The target is the CBM20 domain of 4-alpha-glucanotransferase DPE2 from Oryza sativa subsp. japonica.

Target sequence: SLEPEDIVVQFIVSCPRLGAGSTVVVTGSNPQLGRWQTQDGLKLNYVGDSIWKANCLLRKSEFPIKYKYCKISEAGVSSLEFGPNREADVDLSSPKPSRYVLLSDGALRESPWRG

Starting minibinder sequence: NDEGSVRVQIDIYPKKDKDGVTYRVIITTRKGGVETRKIYTQFVKSESEKPLVVARAMRIGHEAMQ

A model of the two together, with the target as the first chain:
């Protein structure tokens, strides 16, 4: 079972314009998200219909979290999504439950200028 | 731009008794600034069956995103 401070977070993003052989990762300030280093980010799994998902175990003390999705080309070139950092928090007011947080983030945000 | 974002928080509380464990499940969905809640219980004969409780809660959470 989960430790009292553990929260399972599921990241869910759509990436409909992703090229063949490319993958999606999520990175953020947390160690589990690679401390903003895309090569250390959480790798997502493709689940069909342009949707990518992965689970990550985070501690309550790490919230609110800040993160971004990143495309990694087959050649290894990384491209962070555009726009501000995404952010998520949790309601910590209740007693110690087993807690799961699902973050459905819509589409990975592409550059309006490049394409 | 957070259009289309949905946040789901799933809280699962055990209550043990002599016959097994009753889990109270609270699923809170935040979509377009509107918050909704679904609350139910699920009984299992032992804590080792908690993955069944989690699986159902996750399925319901995903359905709520749609």
């Amino acid at each position: 079972s989960l430790e009292p401070e553990d929260i399972v977070v599921q990241f869910i993003v759509s990436c409909p314009r992703l090229g063949a052989g490319s993958t999606v990762v999520v990175t953020g300030s947390n160690p589990q998200l690679g401390r903003w280093q895309t090569q250390d980010g959480l790798k997502l799994n493709y689940v069909g219909d342009s949707i990518w998902k992965a689970n990550c175990l985070l501690r309550k003390s790490e919230f609110p979290i800040k993160y971004k999705y990143c495309k990694i080309s087959e050649a290894g070139v990384s491209s962070l999504e555009f726009g501000p950092n995404r952010e998520a928090d949790v309601d910590l007011s209740s007693p110690k439950p087993s807690r799961y947080v699902l973050l459905s983030d819509g589409a990975l945000r592409e550059s309006p200028w490049r394409g | 731009n957070d259009e289309g974002s949905v946040r789901v928080q799933i809280d699962i509380y055990p209550k043990k008794d002599k016959d097994g464990v009753t889990y109270r499940v609270i699923i809170t969905t935040r979509k377009g600034g509107v918050e909704t809640r679904k609350i139910y219980t699920q009984f299992v004969k032992s804590e080792s069956e908690k993955p069944l409780v989690v699986a159902r809660a996750m399925r319901i959470g995903h359905e709520a995103m749609q």

All structures and effects on binding described here are computed, not measured.

The first variant is S5A+R37K+M65I. Binder Ser5 and Arg37 only graze the target, while Met65 rests against target Ile12, Leu102 and Ser104. Predicted binding comes out slightly stronger than for the start, making this the running best. Ile65 keeps the contacts with Leu102 and Ser104, but the mutations add none that would explain the gain.

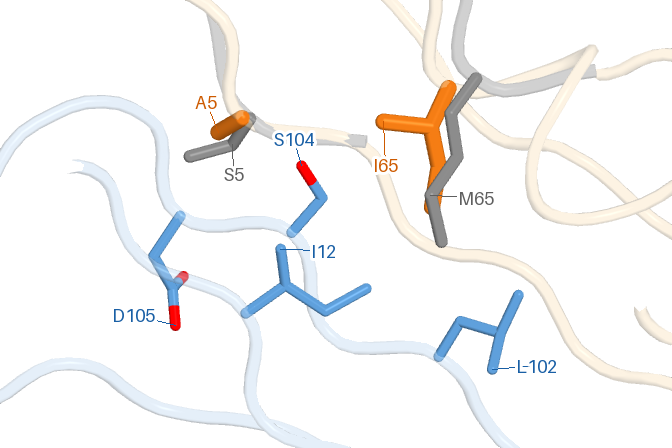
M65I and S5A, with old side chains gray, new ones orange, and target Ile12, Leu102, Ser104 and Asp105 blue. Only one of the repeated predictions is pictured each time, with dashes for its possible hydrogen bonds; the discussion ignores those that don't recur across predictions.

R7S+I10Y+Y13G alters the binder's first strand. Arg7 forms a salt bridge with target Asp105 and several hydrogen bonds, Ile10 pairs with target Tyr100, and Tyr13 lies against target Pro95 and Pro97. The combination is predicted to be highly detrimental to binding. The binder cannot be placed reliably, perhaps because several anchors change at once.

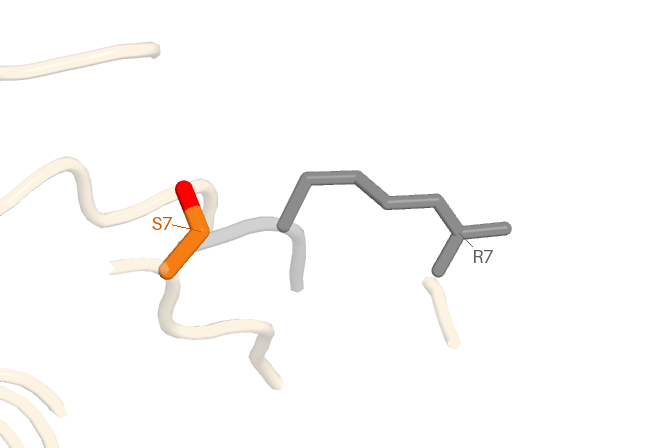
R7S, with the old binder laid onto the new pose.

V6I enlarges binder Val6, whose backbone hydrogen-bonds to that of target Ser104. The predicted outcome is essentially unchanged affinity, so the mutation is set aside. Ile6 keeps the bond, plausibly because both beta-branched residues suit a strand.

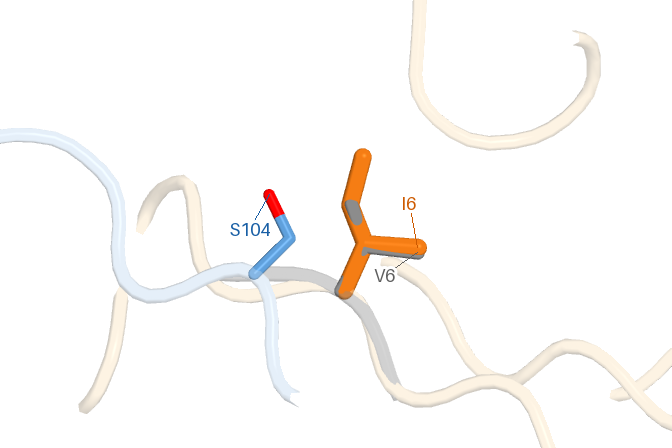
V6I beside target Ser104.

In I10K+G61F+I65H, the mutations replace binder Ile10, which lies on target Tyr100, and helix residues Gly61 and Ile65, both near target Leu102. This variant is expected to lose much of its affinity. No dependable pose emerges, and added charge or bulk at this hydrophobic patch may be responsible.

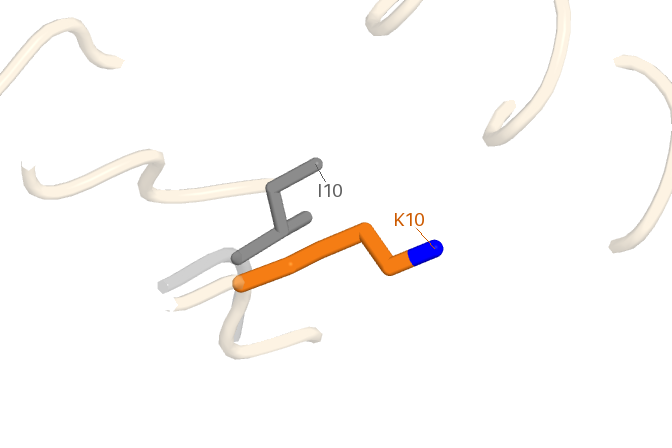
I10K, with the old binder superimposed on the new pose.

I10M+I12S+V54L changes binder Ile10, Ile12 and Val54, all gathered around target Tyr100. The variant is predicted to bind far worse. The strand pairing slips, with Met10 now bonding to target Leu102 and Ser12 to target Arg99 and Tyr100. The original cluster probably helps hold the strands in register.

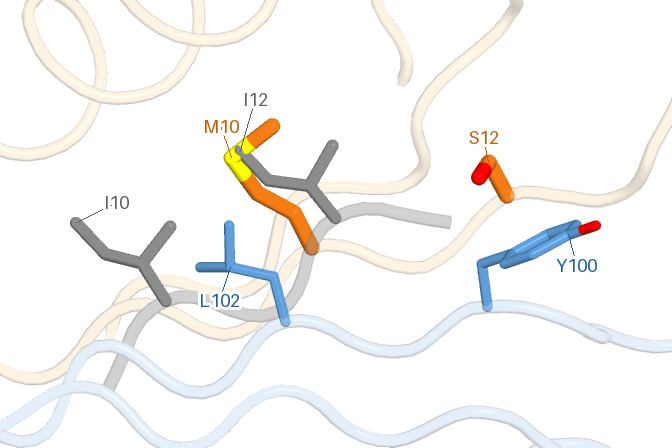
I10M and I12S near target Tyr100 and Leu102, with the old binder overlaid on the new pose.

E3N+R7V+V8F modifies binder Glu3, which has no steady partner, Arg7 with its polar network, and Val8, which sits on target Leu102. Computed affinity falls sharply. Val7 retains only the packing against target Leu103, and although Phe8 still meets Leu102, binder Ile65 no longer does. Lost polar bonds and crowding could both contribute.

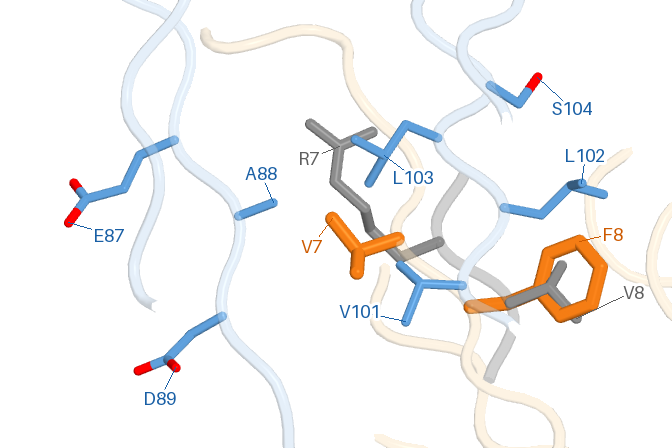
R7V and V8F among target residues including Glu87, Leu102 and Leu103.

I10M+Y13W replaces binder Ile10, on target Tyr100, and Tyr13, which hydrogen-bonds to target Ser94 beside the prolines. Modelled binding comes out about equal, and the running best stays. Met10 reaches both Tyr100 and Leu102 of the target, while Trp13 covers the prolines without the hydrogen bond. Small gains and losses may cancel.

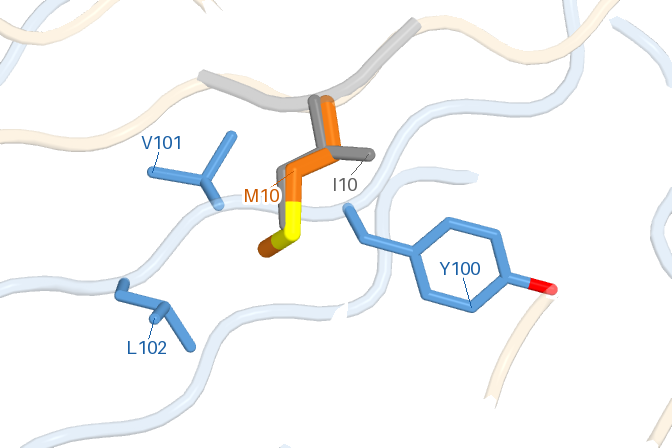
I10M beside target Tyr100, Val101 and Leu102.

I10L alone changes the branching of the binder side chain resting on target Tyr100. It is predicted to be neutral for binding and is not kept. Leu10 preserves both backbone pairing and packing, suggesting that this position accepts aliphatic residues of similar size.

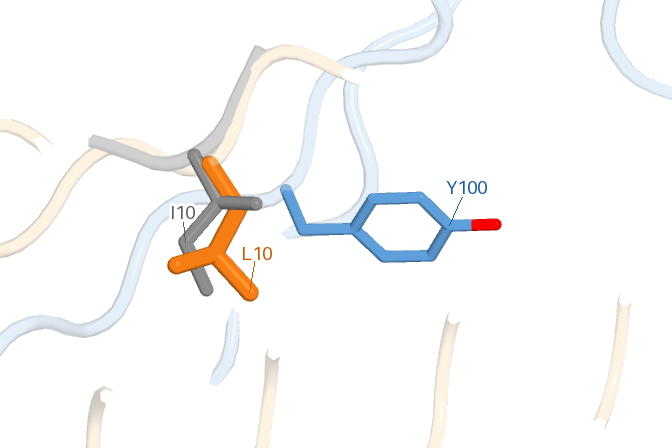
I10L against target Tyr100.

A5S+D19N involves two binder loop residues: Ala5 brushes target Ser104 and Asp105, and Asp19 has no lasting target contact. The prediction is a loss of affinity. The pose changes, with Ser5 hydrogen-bonding to target Arg109, but the contacts do not reveal why.

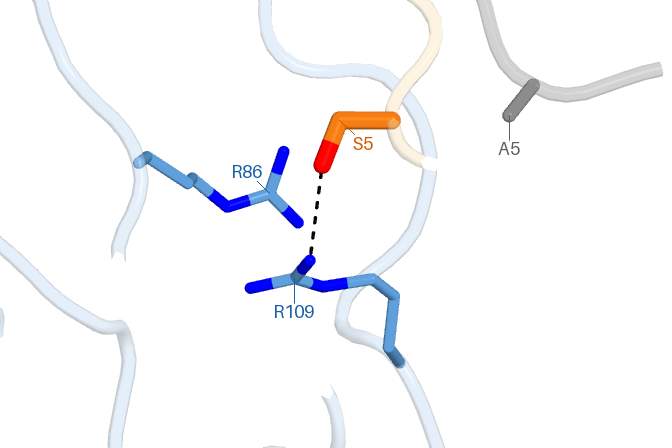
A5S near target Arg86 and Arg109, with the old binder laid onto the new pose.

V6D+D11T+P51F replaces binder Val6, paired with target Ser104, Asp11, salt-bridged to target Arg99, and Pro51, which has no steady partner. The variant is expected to lose affinity. It sits differently, without that pairing or the salt bridge. Aspartate's poor fit to strands and threonine's lack of charge are both plausible causes.

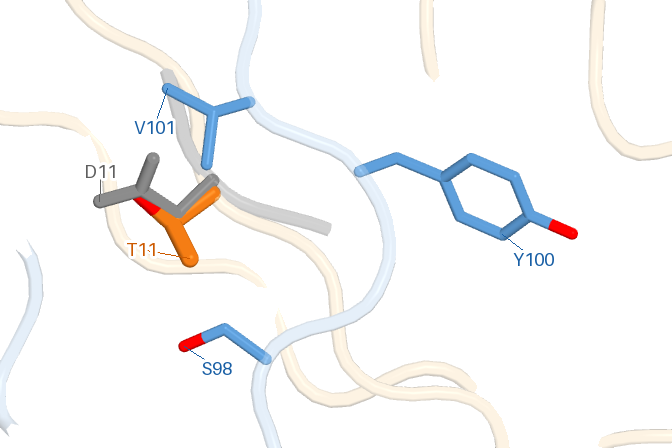
D11T near target Ser98, Tyr100 and Val101, with the old binder overlaid on the new pose.

K50F puts a ring in place of binder Lys50, which hydrogen-bonds from the helix to target Ser98. The variant is predicted to bind about equally and is not carried forward. In an altered pose, Phe50 leans on target Tyr100, so nonpolar contact may offset the lost bond.

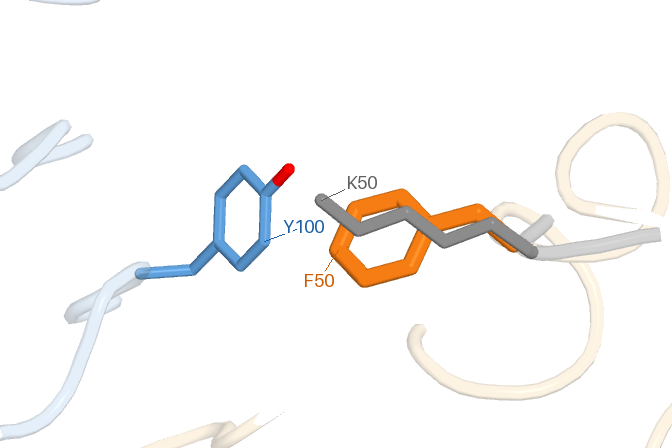
K50F beside target Tyr100, with the old binder superimposed on the new pose.

Y13V+G61D modifies binder Tyr13, on the target's prolines, and Gly61, at the edge of target Leu102. Computed affinity falls steeply. Val13 meets target Lys96 and Pro97, Asp61 finds no stable partner, and binder His62 loses its hydrogen bond to target Gln10. A carboxylate beside the hydrophobic patch may be costly, though the two mutations cannot be separated.

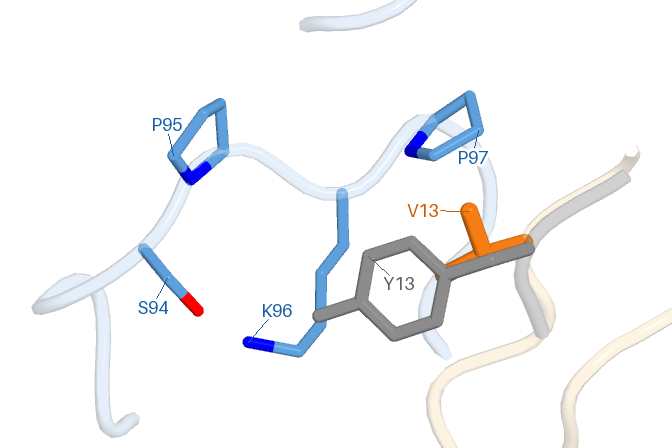
Y13V with target Ser94, Pro95, Lys96 and Pro97.

Q9N+I12L shortens binder Gln9, which hydrogen-bonds to the backbone of target Asp91, and reshapes Ile12, paired with target Ser98. Predicted binding comes out slightly weaker. Leu12 still touches target Tyr100, but both bonds disappear, as does the salt bridge from binder Asp11. Even conservative mutations can apparently unsettle this strand.

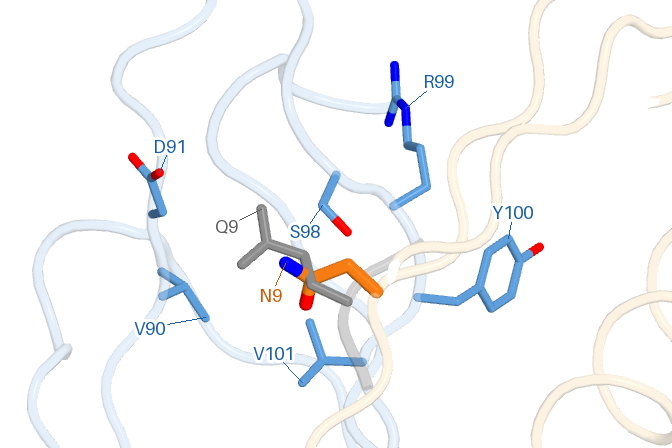
Q9N among target residues including Asp91, Ser98 and Arg99.

R7S+Y13F changes binder Arg7, bonded to target Tyr67, Glu87, Ser104 and Asp105, and Tyr13, bonded to target Ser94. The pair is predicted to be detrimental to binding. Phe13 stays against the prolines, whereas Ser7 hardly reaches the target. Since an earlier tryptophan variant tolerated losing the Ser94 bond, the missing arginine is the likelier cause.

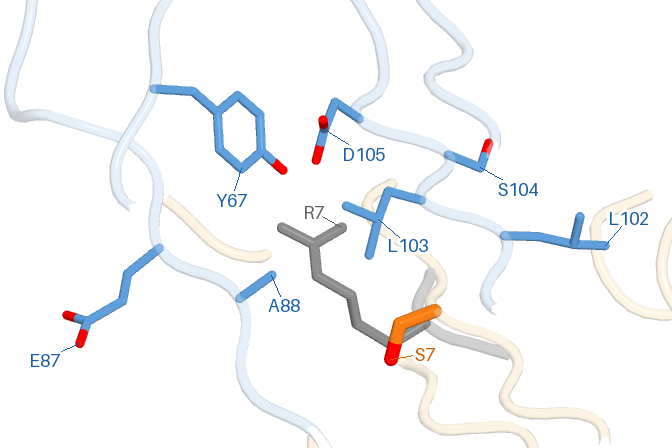
R7S among target residues including Tyr67, Glu87 and Asp105.

G4D+V6I replaces binder Gly4, which skims target Ser104 and Gly106, and Val6, paired with Ser104. The predicted outcome is a slight gain of affinity, and this becomes the running best. The contacts are unchanged and offer no explanation. V6I alone was neutral, which points to Asp4 or to the combination.

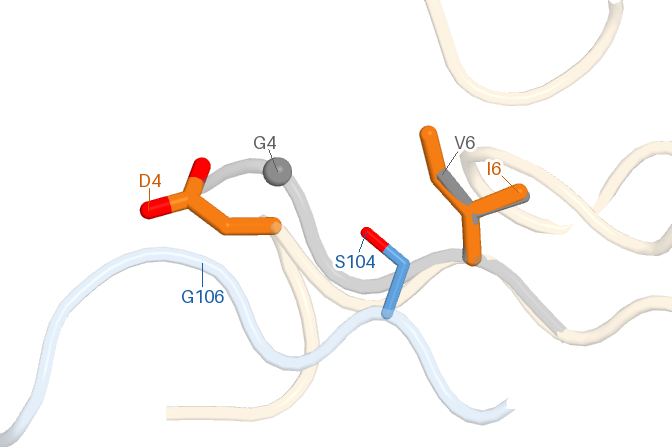
V6I and G4D near target Ser104 and Gly106.

A5S restores the starting residue in place of binder Ala5, which lightly touches target Ser104 and Asp105. The variant is expected to gain a little affinity and becomes the running best. Ser5 now hydrogen-bonds to Asp105, a likely source of the gain. The contrast with A5S+D19N suggests that the surrounding sequence matters.

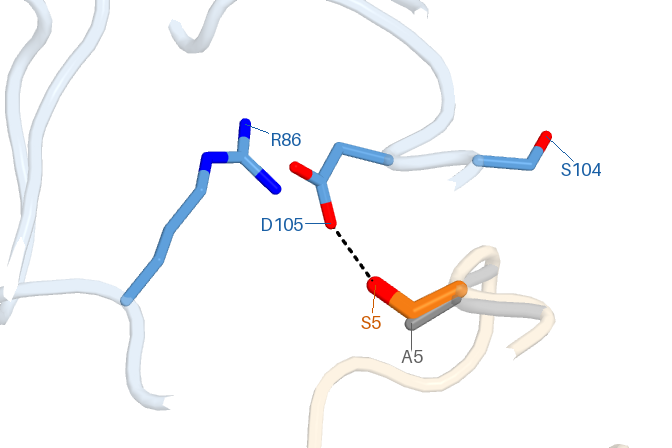
A5S with target Arg86, Ser104 and Asp105.

Y13R+I26V replaces binder Tyr13, now contacting target Ser94 and Pro97, and Ile26, a second-strand residue without steady target contact. The variant is predicted to bind slightly better and is kept. Arg13 merely grazes target Pro95 and Val26 gains no partner, so the contacts leave the improvement unexplained.

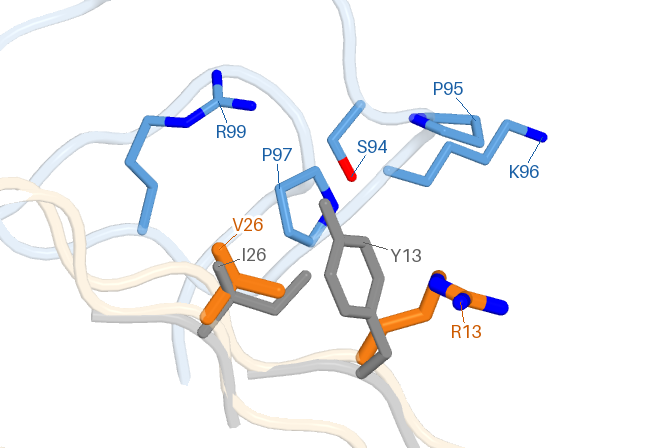
Y13R and I26V, with target Ser94, Pro95, Lys96, Pro97 and Arg99.

This variant is the overall best, carrying G4D+V6I+Y13R+I26V+R37K+M65I. Its small steps add up to far better predicted binding than the start, with a confidently modelled interface.

Final sequence: NDEDSIRVQIDIRPKKDKDGVTYRVVITTRKGGVETKKIYTQFVKSESEKPLVVARAMRIGHEAIQ

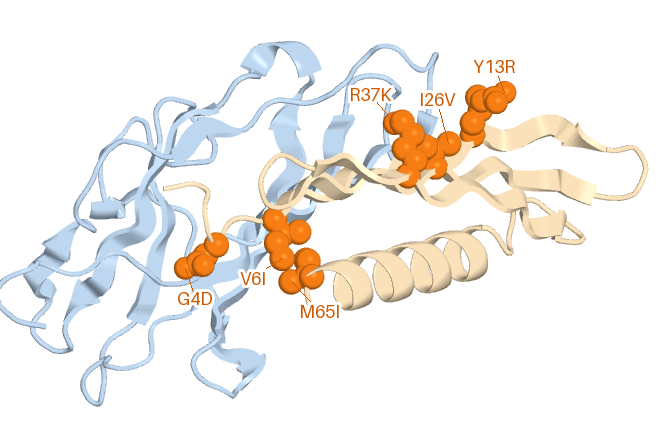
The final complex, with the target pale blue, the binder pale orange and side chains that differ from the start as orange spheres.

The predictions favor a binder strand whose positions 6, 8, 10 and 12 pair with the backbones of target Ser104, Leu102, Tyr100 and Ser98. Medium-sized aliphatic side chains suit these positions, and the last three join binder Val54, Met58 and Ile65 in covering target Tyr100 and Leu102. The intervening positions favor polar partners: Arg7 for target Asp105, Tyr67 and Glu87, Gln9 for target Asp91, and Asp11 for target Arg99. Binder Lys50 and His62 add hydrogen bonds to target Ser98 and Gln10, though Lys50 appears replaceable, and position 13 need not be aromatic.

The predictions argue against removing binder Arg7 or Asp11, placing polar or bulky aromatic residues at the aliphatic strand positions, and adding bulk or charge at Gly61. Each of these cautions is inferred from variants with several mutations.